# Minibinder mutations against a MerR family regulator

A tyrosine projecting from one of the target's helices sat in the middle of the binding site, with a hydrophobic patch to one side and charged residues around the rim. The target was a bacterial MerR family transcriptional regulator, the regulatory protein of the mercuric resistance operon, and the binder was a helical 64-residue minibinder.

Target sequence: MAPLTSARGYSIGALSRATGVKVETIRYYERIGIMPEPGRTAGGNRQYTHEHLKRLSFIRRCRALGFPVAEIRALLSMVDSRDVTCGEVHAIVTHQLAEVRRRLADLARLEADLSAMAAQCAQGDVPACPIIDTLFDDDAPSLPA

Starting binder: DSRKRYDELAFRFFMQADEAADNGRMSRRGKRAFLRYVRTTLRDAGGSDDDIDDFLEAIEEILA

Folding the sequences together gives this model.
Amino acid sequence: MAPLTSARGYSIGALSRATGVKVETIRYYERIGIMPEPGRTAGGNRQYTHEHLKRLSFIRRCRALGFPVAEIRALLSMVDSRDVTCGEVHAIVTHQLAEVRRRLADLARLEADLSAMAAQCAQGDVPACPIIDTLFDDDAPSLPA
Amino acid sequence: DSRKRYDELAFRFFMQADEAADNGRMSRRGKRAFLRYVRTTLRDAGGSDDDIDDFLEAIEEILA
């Protein structure tokens, strides 16, 4: 009889639903080594732990912020080894903070443009759409790399 | 280091495919063009044909 108090693991489908990450993406993360391989049930099915859920959620947030895979690996390795120096973490965090600030500036610019367009559309002055004018302007700003 | 460049490119391509799968299906023509571009780009980054074939299988799975 299985222990009555033991937490059951997650199937790959349950892990997918809990995190919003596709099954195929979970498998890819295992293939490239940023998700550890799960244990198996007696029937041979993948069985994921709560630690897998936390790790996958972290990877998803890093992906959403545009972290290169090398930085994701570095952060995960530090967590896995528990052998983390403040200098190493500071360097990674500082670099990513700069990238986040750059993205925030880009989003603020987009928000301002969209707000201006919405205001014009709400007042019925729509014969020239500012976004369309901006898209056709030869001087459109370059996006950062 | 070509292997680091390969890994970063492959990860980025997979994330692009993952987003495309979320937003709707890519046309058959668009999918073929994307897969061709991925193969060429990863080969230029030093990927072996076997590694690239394995990677493209993963891309095709998420785009299916």
């Amino acid at each position: 009889m299985a222990p009555l108090t033991s937490a059951r693991g997650y199937s790959i489908g349950a892990l997918s639903r809990a995190t919003g990450v596709k099954v195929e993406t979970i498998r890819y993360y295992e293939r490239i080594g940023i998700m550890p391989e799960p244990g198996r049930t007696a029937g041979g099915n993948r069985q994921y732990t709560h630690e897998h859920l936390k790790r996958l959620s972290f990877i998803r947030r890093c992906r959403a912020l545009g972290f290169p895979v090398a930085e994701i690996r570095a952060l995960l390795s530090m967590v896995d080894s528990r052998d983390v120096t403040c200098g190493e973490v500071h360097a990674i965090v500082t670099h990513q903070l700069a990238e986040v600030r750059r993205r925030l500036a880009d989003l603020a610019r987009l928000e301002a443009d969209l707000s201006a367009m919405a205001a014009q559309c709400a007042q019925g002055d729509v014969p020239a759409c500012p976004i369309i004018d901006t898209l056709f302007d030869d001087d459109a700003p370059s996006l950062p790399a | 280091d070509s292997r680091k460049r390969y890994d970063e490119l492959a990860f980025r391509f997979f994330m692009q495919a993952d987003e495309a799968a979320d937003n709707g299906r890519m046309s058959r023509r668009g999918k073929r063009a994307f897969l061709r571009y991925v193969r060429t780009t990863l080969r230029d980054a030093g990927g072996s044909d076997d590694d690239i074939d394995d990677f493209l299988e993963a891309i095709e799975e998420i785009l299916a």

All structures and effects on binding were computed from a model of the complex, and none was measured.

That tyrosine, target Y28, lay against binder F14 and F55. The binder's first helix also placed F11 on the hydrophobic patch, and D18 and D22 beside target K22. Each design was made from the running best and compared with it. Mutations always refer to the binder.

## A10Y+E61R

With A10Y+E61R, predicted binding was far weaker, and no reliable pose emerged. Binder A10 in helix 1 had only grazed target Y28, and E61 in helix 3 had only grazed target E24. These faint contacts did not explain the loss, and the starting design remained the running best.

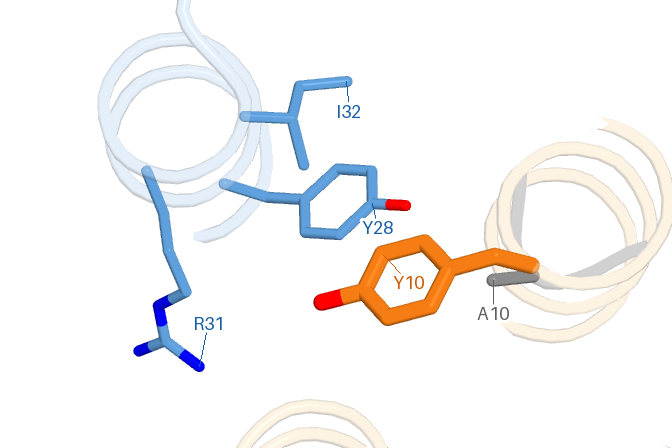
A10Y overlaid on the earlier pose near target Y28, R31 and I32, with the old side chain gray, the new one orange and target residues blue. In every panel, a dashed line is a polar contact in that particular model; some don't hold up in repeat predictions, and the text doesn't count them.

## F11W+M15N

The modelled interface improved with F11W+M15N, which became the running best. Binder F11 had covered target I32, V69 and I72; tryptophan kept these and extended to Y29, I34 and R63, probably filling the hydrophobic patch more completely. At position 15, methionine's packing against target Y29 and R63 gave way to a hydrogen bond from asparagine to R63. Binder F14 also picked up target Y29 and R63. Either mutation, or both, could have supplied the gain.

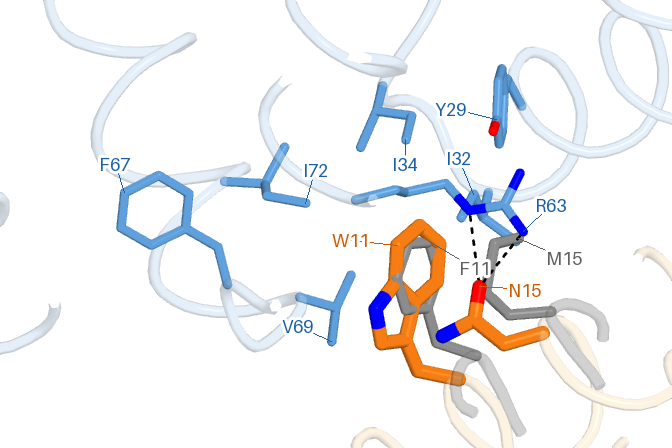
F11W+M15N among target Y29, I32, I34, R63, V69 and I72.

## N15Y+E61Y

N15Y+E61Y was predicted to be very harmful and could not be placed reliably on the target. Binder N15 had hydrogen-bonded to target R63, while E61 had by then formed a salt bridge with target R31. The mutations put bulky rings in place of both arginine partners, which may have disturbed the fit.

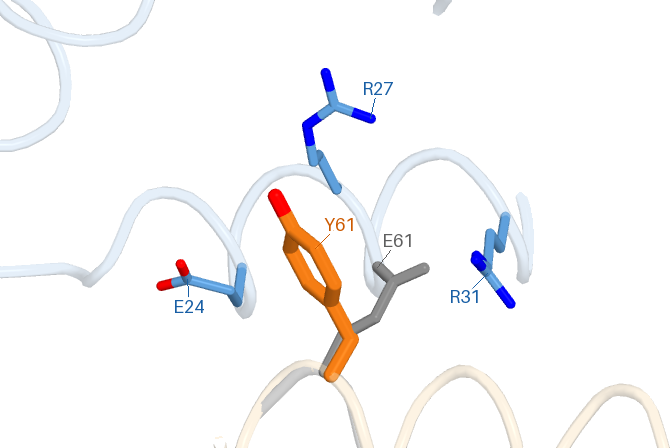
E61Y overlaid on the earlier pose beside target E24, R27 and R31.

## E8Y+E57D

E8Y+E57D was expected to be a weaker binder. Binder E8 had rested on target P68 and hydrogen-bonded to the backbone of V69 and A70, whereas tyrosine merely brushed target R103. Shortening binder E57 removed only a faint contact with target R31, so the lost backbone bonds seemed the likelier cause.

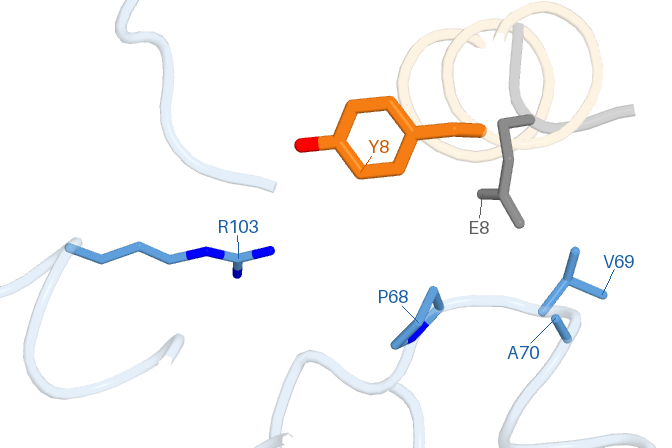
E8Y with target P68, V69, A70 and R103.

## W11S+F14M+F55Y

The modelled interface deteriorated sharply under W11S+F14M+F55Y, leaving no dependable pose. Binder W11 had filled the hydrophobic patch, F14 had lain across target T25, Y28, Y29 and R63, and F55 had touched Y28. Serine could cover little of tryptophan's surface and methionine lacked a flat ring, so lost packing was a plausible reason.

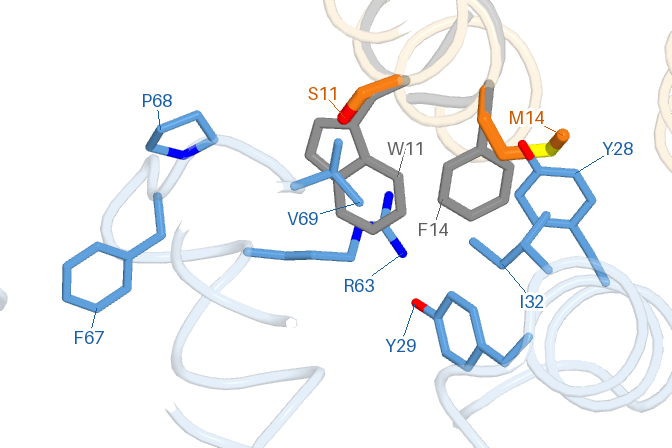
W11S+F14M overlaid on the earlier pose near target Y28, Y29, I32, R63 and V69.

## R12H+I62Y

Predicted binding was much weaker for R12H+I62Y. Position 12 made no lasting contact before or after. Binder I62 had packed against target E24, and tyrosine added packing and hydrogen bonds around E24 and T25. However, binder D18 lost its hydrogen bond to T25, and W11 traded target I34 for Y28. The new contacts may have come at the expense of helix 1's fit.

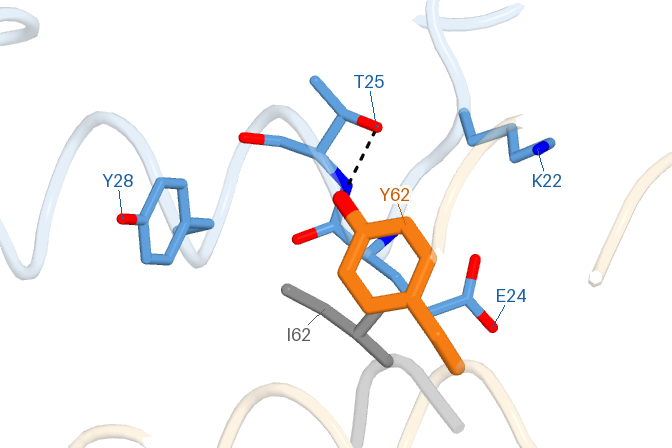
I62Y beside target K22, E24, T25 and Y28.

## A10Y+F14I+E57Q

A10Y+F14I+E57Q was expected to bind far more weakly, and its position on the target was uncertain. Binder A10 and E57 had been marginal to the interface, but F14 had spanned target T25, Y28, Y29 and R63. A short, branched isoleucine may have covered that surface poorly, although A10Y had also appeared in an earlier unfavorable design.

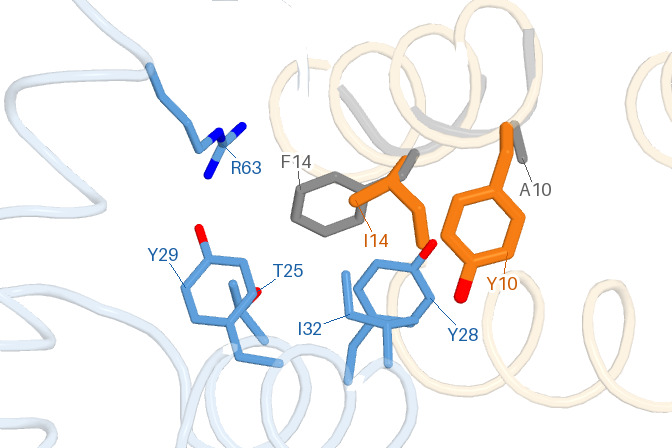
F14I+A10Y overlaid on the earlier pose near target T25, Y28, Y29, I32 and R63.

## A58F+E61A

A58F+E61A was predicted to be helpful and was carried forward as the running best. In helix 3, binder A58 had touched target Y28 and R31; phenylalanine kept both and reached R27. An aromatic ring can lie against both a tyrosine and arginine side chains, which probably suited this spot. Alanine at 61 gave up the salt bridge to R31, so that bridge was dispensable here. Binder N15 and D18 gained packing on target R63, while F14 lost R63 and Y29.

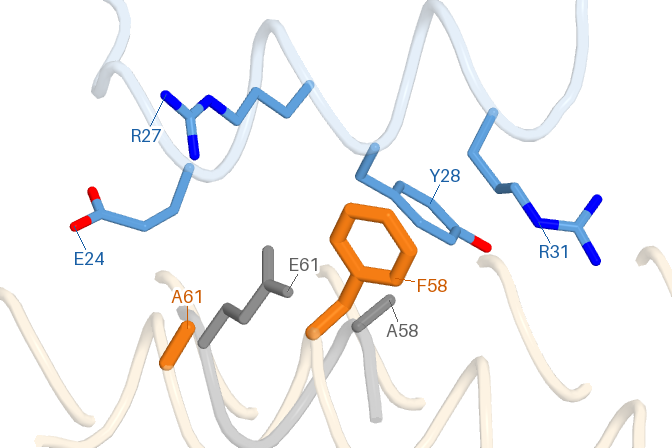
A58F+E61A beside target E24, R27, Y28 and R31.

## F14Y+Q16A+F34Y

Predicted binding was stronger with F14Y+Q16A+F34Y, and all three mutations entered the running best. Binder Y14 kept phenylalanine's packing on target T25 and Y28 and added hydrogen bonds to the side chain and backbone of T25. Q16A removed a faint contact with target L143, and binder position 34, in helix 2, stayed out of the interface. The new hydroxyl at 14 was the most evident explanation, though it was never tested alone.

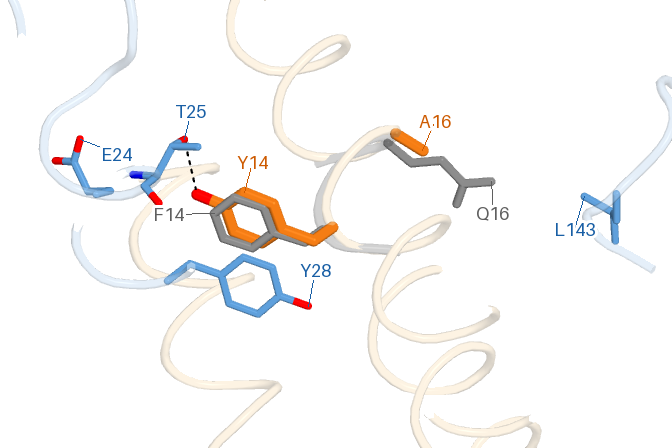
F14Y+Q16A with target E24, T25, Y28 and L143.

## R12V+N15Y

R12V+N15Y made the modelled interface deteriorate severely, with no trustworthy pose. Binder R12 had no stable partner on the target, while N15 had both packed against and hydrogen-bonded to target R63. The recurrence of N15Y suggested that tyrosine fitted poorly there, though valine could also have weakened helix 1.

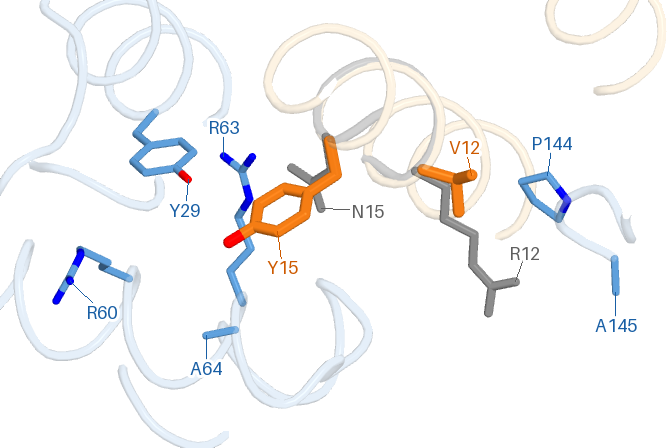
N15Y+R12V overlaid on the earlier pose near target Y29, R60, R63 and P144.

## R5V+W11Y

R5V+W11Y was expected to be a much weaker binder and gave no convincing pose. Binder R5 had made no lasting contact. W11 had occupied the hydrophobic patch and by this stage also hydrogen-bonded to the backbone of target F67. Tyrosine, with a smaller ring and a differently placed donor, probably could not reproduce that combination.

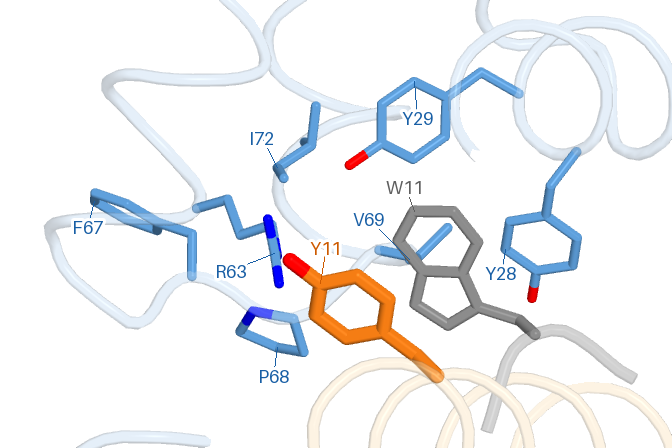
W11Y among target Y28, Y29, R63, F67, V69 and I72.

## A10V+N15Q+E19Y

For A10V+N15Q+E19Y, predicted binding was far weaker and the pose was unresolved. Binder A10 and E19 had only skimmed target Y28 and R63, respectively. Glutamine kept the amide of N15 but carried it farther out, perhaps spoiling the hydrogen bond to R63. The three effects could not be separated.

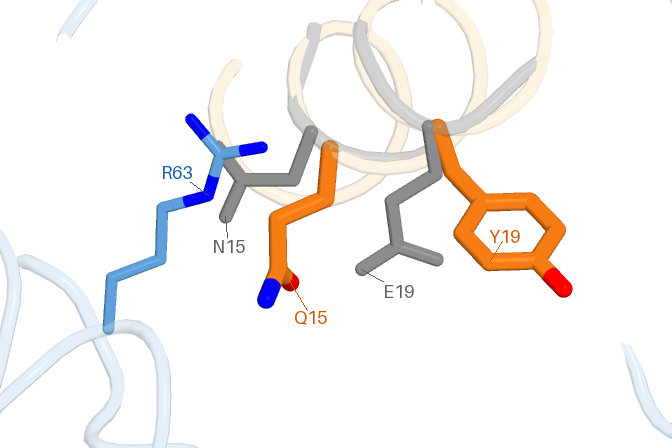
N15Q+E19Y overlaid on the earlier pose beside target R63.

## Y37L+F58A

Y37L+F58A was predicted to be harmful. Binder position 37, in helix 2, had no stable target contact with either side chain. Returning position 58 to alanine kept target Y28 but gave up packing on R27 and R31, and binder D54 swapped its salt bridge with R31 for a hydrogen bond through its own backbone. This supported a role for the ring at 58, although Y37L might have affected the fold.

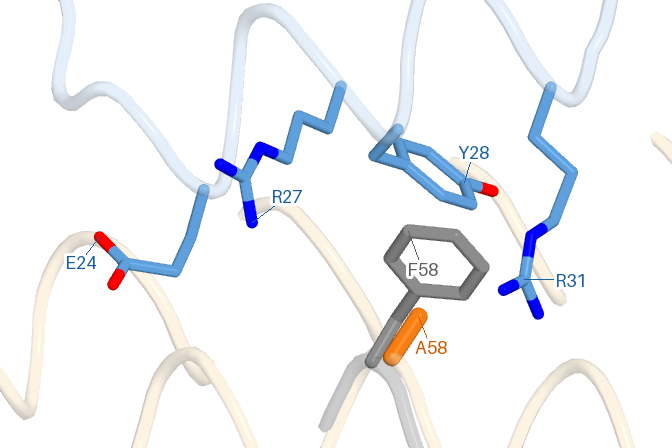
F58A beside target E24, R27, Y28 and R31.

## E8Q+R12Q

E8Q+R12Q was predicted to be harmless but brought no clear gain, so the running best stood. Like glutamate, binder Q8 rested on target P68 and hydrogen-bonded to the V69 backbone, suggesting that this position did not need a charge. Position 12 stayed out of contact. Binder W11 lost its bond to the target F67 backbone without evident cost.

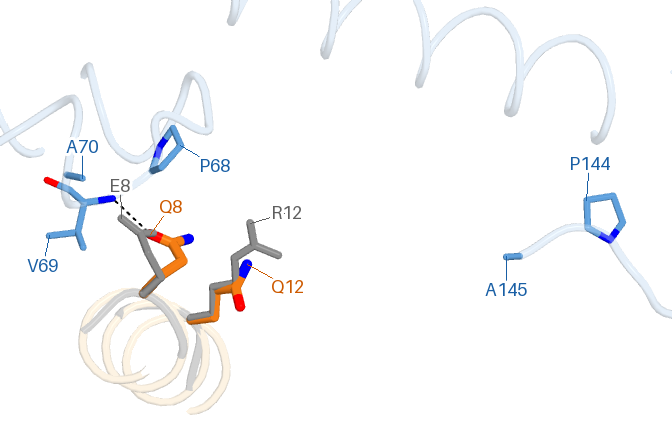
E8Q+R12Q with target P68, V69, A70 and P144.

## W11M+Y14S

The modelled interface deteriorated greatly with W11M+Y14S, and no reliable pose remained. The mutations removed both the tryptophan on the hydrophobic patch and the tyrosine ring against target T25 and Y28. Serine retained a hydroxyl, but was probably too short to present it to T25.

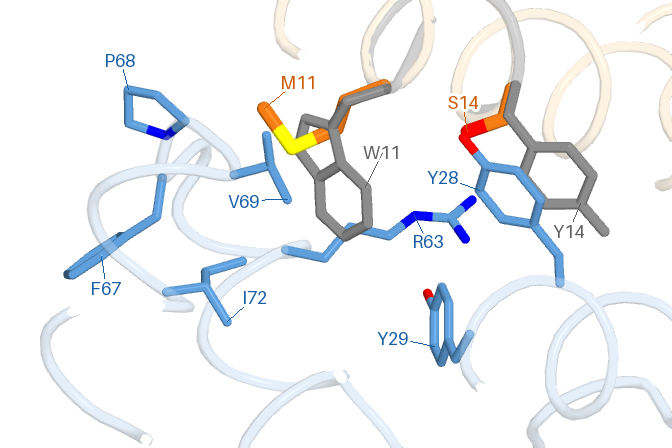
W11M+Y14S overlaid on the earlier pose near target Y28, Y29, R63, F67 and V69.

## R12A+N15F

R12A+N15F was predicted to be strongly harmful, again without a credible pose. Phenylalanine could not replace the hydrogen bond from binder N15 to target R63. Since R12 had tolerated glutamine and methionine had occupied position 15 at the start, a rigid ring at 15 seemed the likeliest problem.

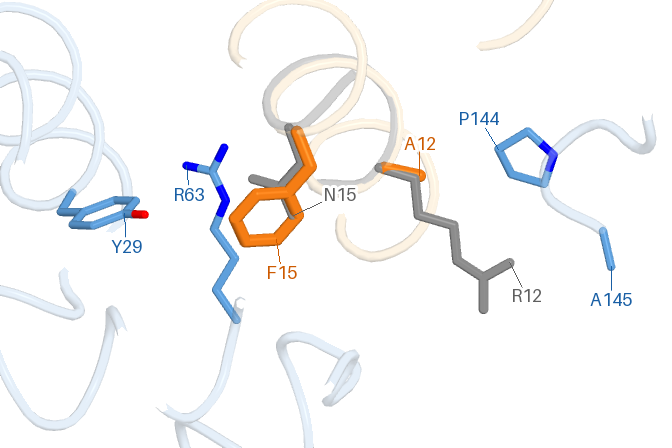
N15F+R12A overlaid on the earlier pose near target Y29, R63 and P144.

## W11F+Y14H+F58S

W11F+Y14H+F58S was expected to be a far weaker binder. Binder F11 kept target R63, V69 and I72 but lost Y29, I32, I34 and the bond to F67. Binder H14 still packed on target T25 and Y28 and bonded to the T25 side chain, but not its backbone. Binder S58 scarcely reached target R31, and D54 lost its salt bridge there. Smaller side chains at all three positions probably added up to the decline.

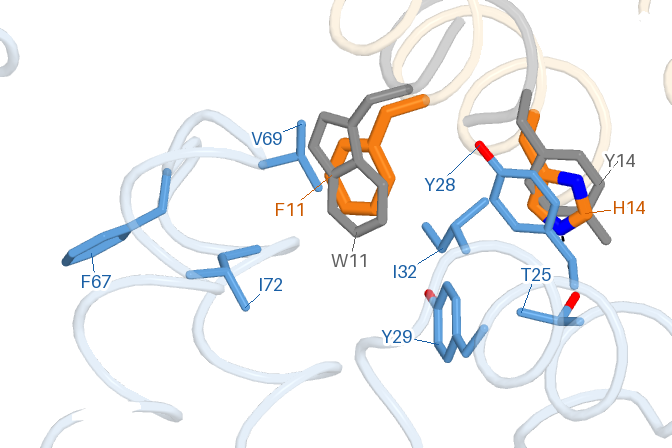
W11F+Y14H among target T25, Y28, Y29, I32, F67, V69 and I72.

## R12M+D22Q

Predicted binding was much weaker after R12M+D22Q. Position 12 again had no lasting contact. Binder D22 had formed a salt bridge with target K22, which neutral glutamine only brushed, and binder D18 lost its hydrogen bond to target T25. The negative charge appeared to help hold this end of helix 1 in place.

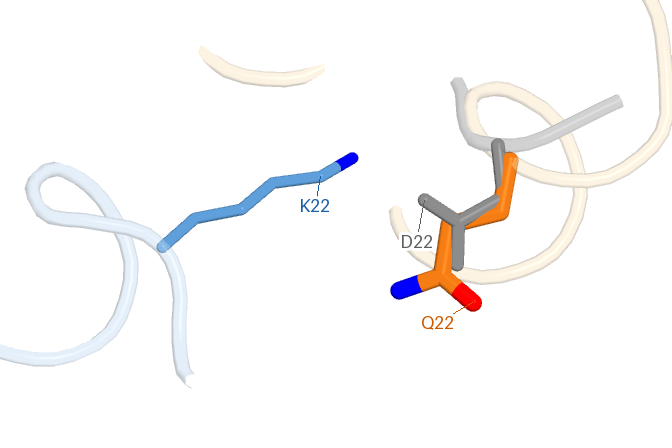
D22Q beside target K22.

## The resulting binder

The best design overall combined F11W+F14Y+M15N+Q16A+F34Y+A58F+E61A. Its predicted binding was far stronger than that of the start, and its interface was modelled with confidence.

Final binder: DSRKRYDELAWRFYNAADEAADNGRMSRRGKRAYLRYVRTTLRDAGGSDDDIDDFLEFIEAILA

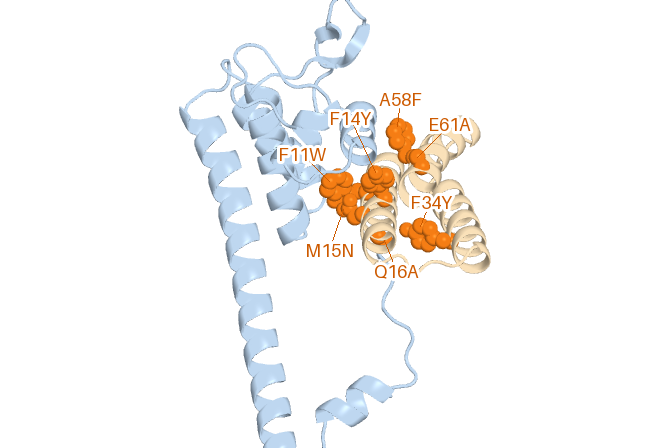
The whole final complex, with the target pale blue, the binder pale orange and side chains that differ from the start as orange spheres.

## What the predictions favored

The predictions favored three aromatic anchors on the binder: tryptophan at 11 for the patch formed by target Y29, I32, I34, V69 and I72; tyrosine at 14 to pack on target Y28 and hydrogen-bond to T25; and phenylalanine at 58 against target R27, Y28 and R31. Binder F55 added packing on Y28, and I62 lay against target K22 and E24.

Around these, the preference was for polar partners. Binder N15 met target R63, D18 bridged target K22 and R63, D22 paired with K22, and D54 paired with target R31. Either glutamate or glutamine at binder position 8 served the target V69 backbone.

The changes to avoid were shrinking the anchors, neutralizing binder D22, placing rings at 8, 15 or 62, and possibly enlarging A10 or lengthening N15 to glutamine. Because every design combined mutations, these preferences for individual positions remained inferences.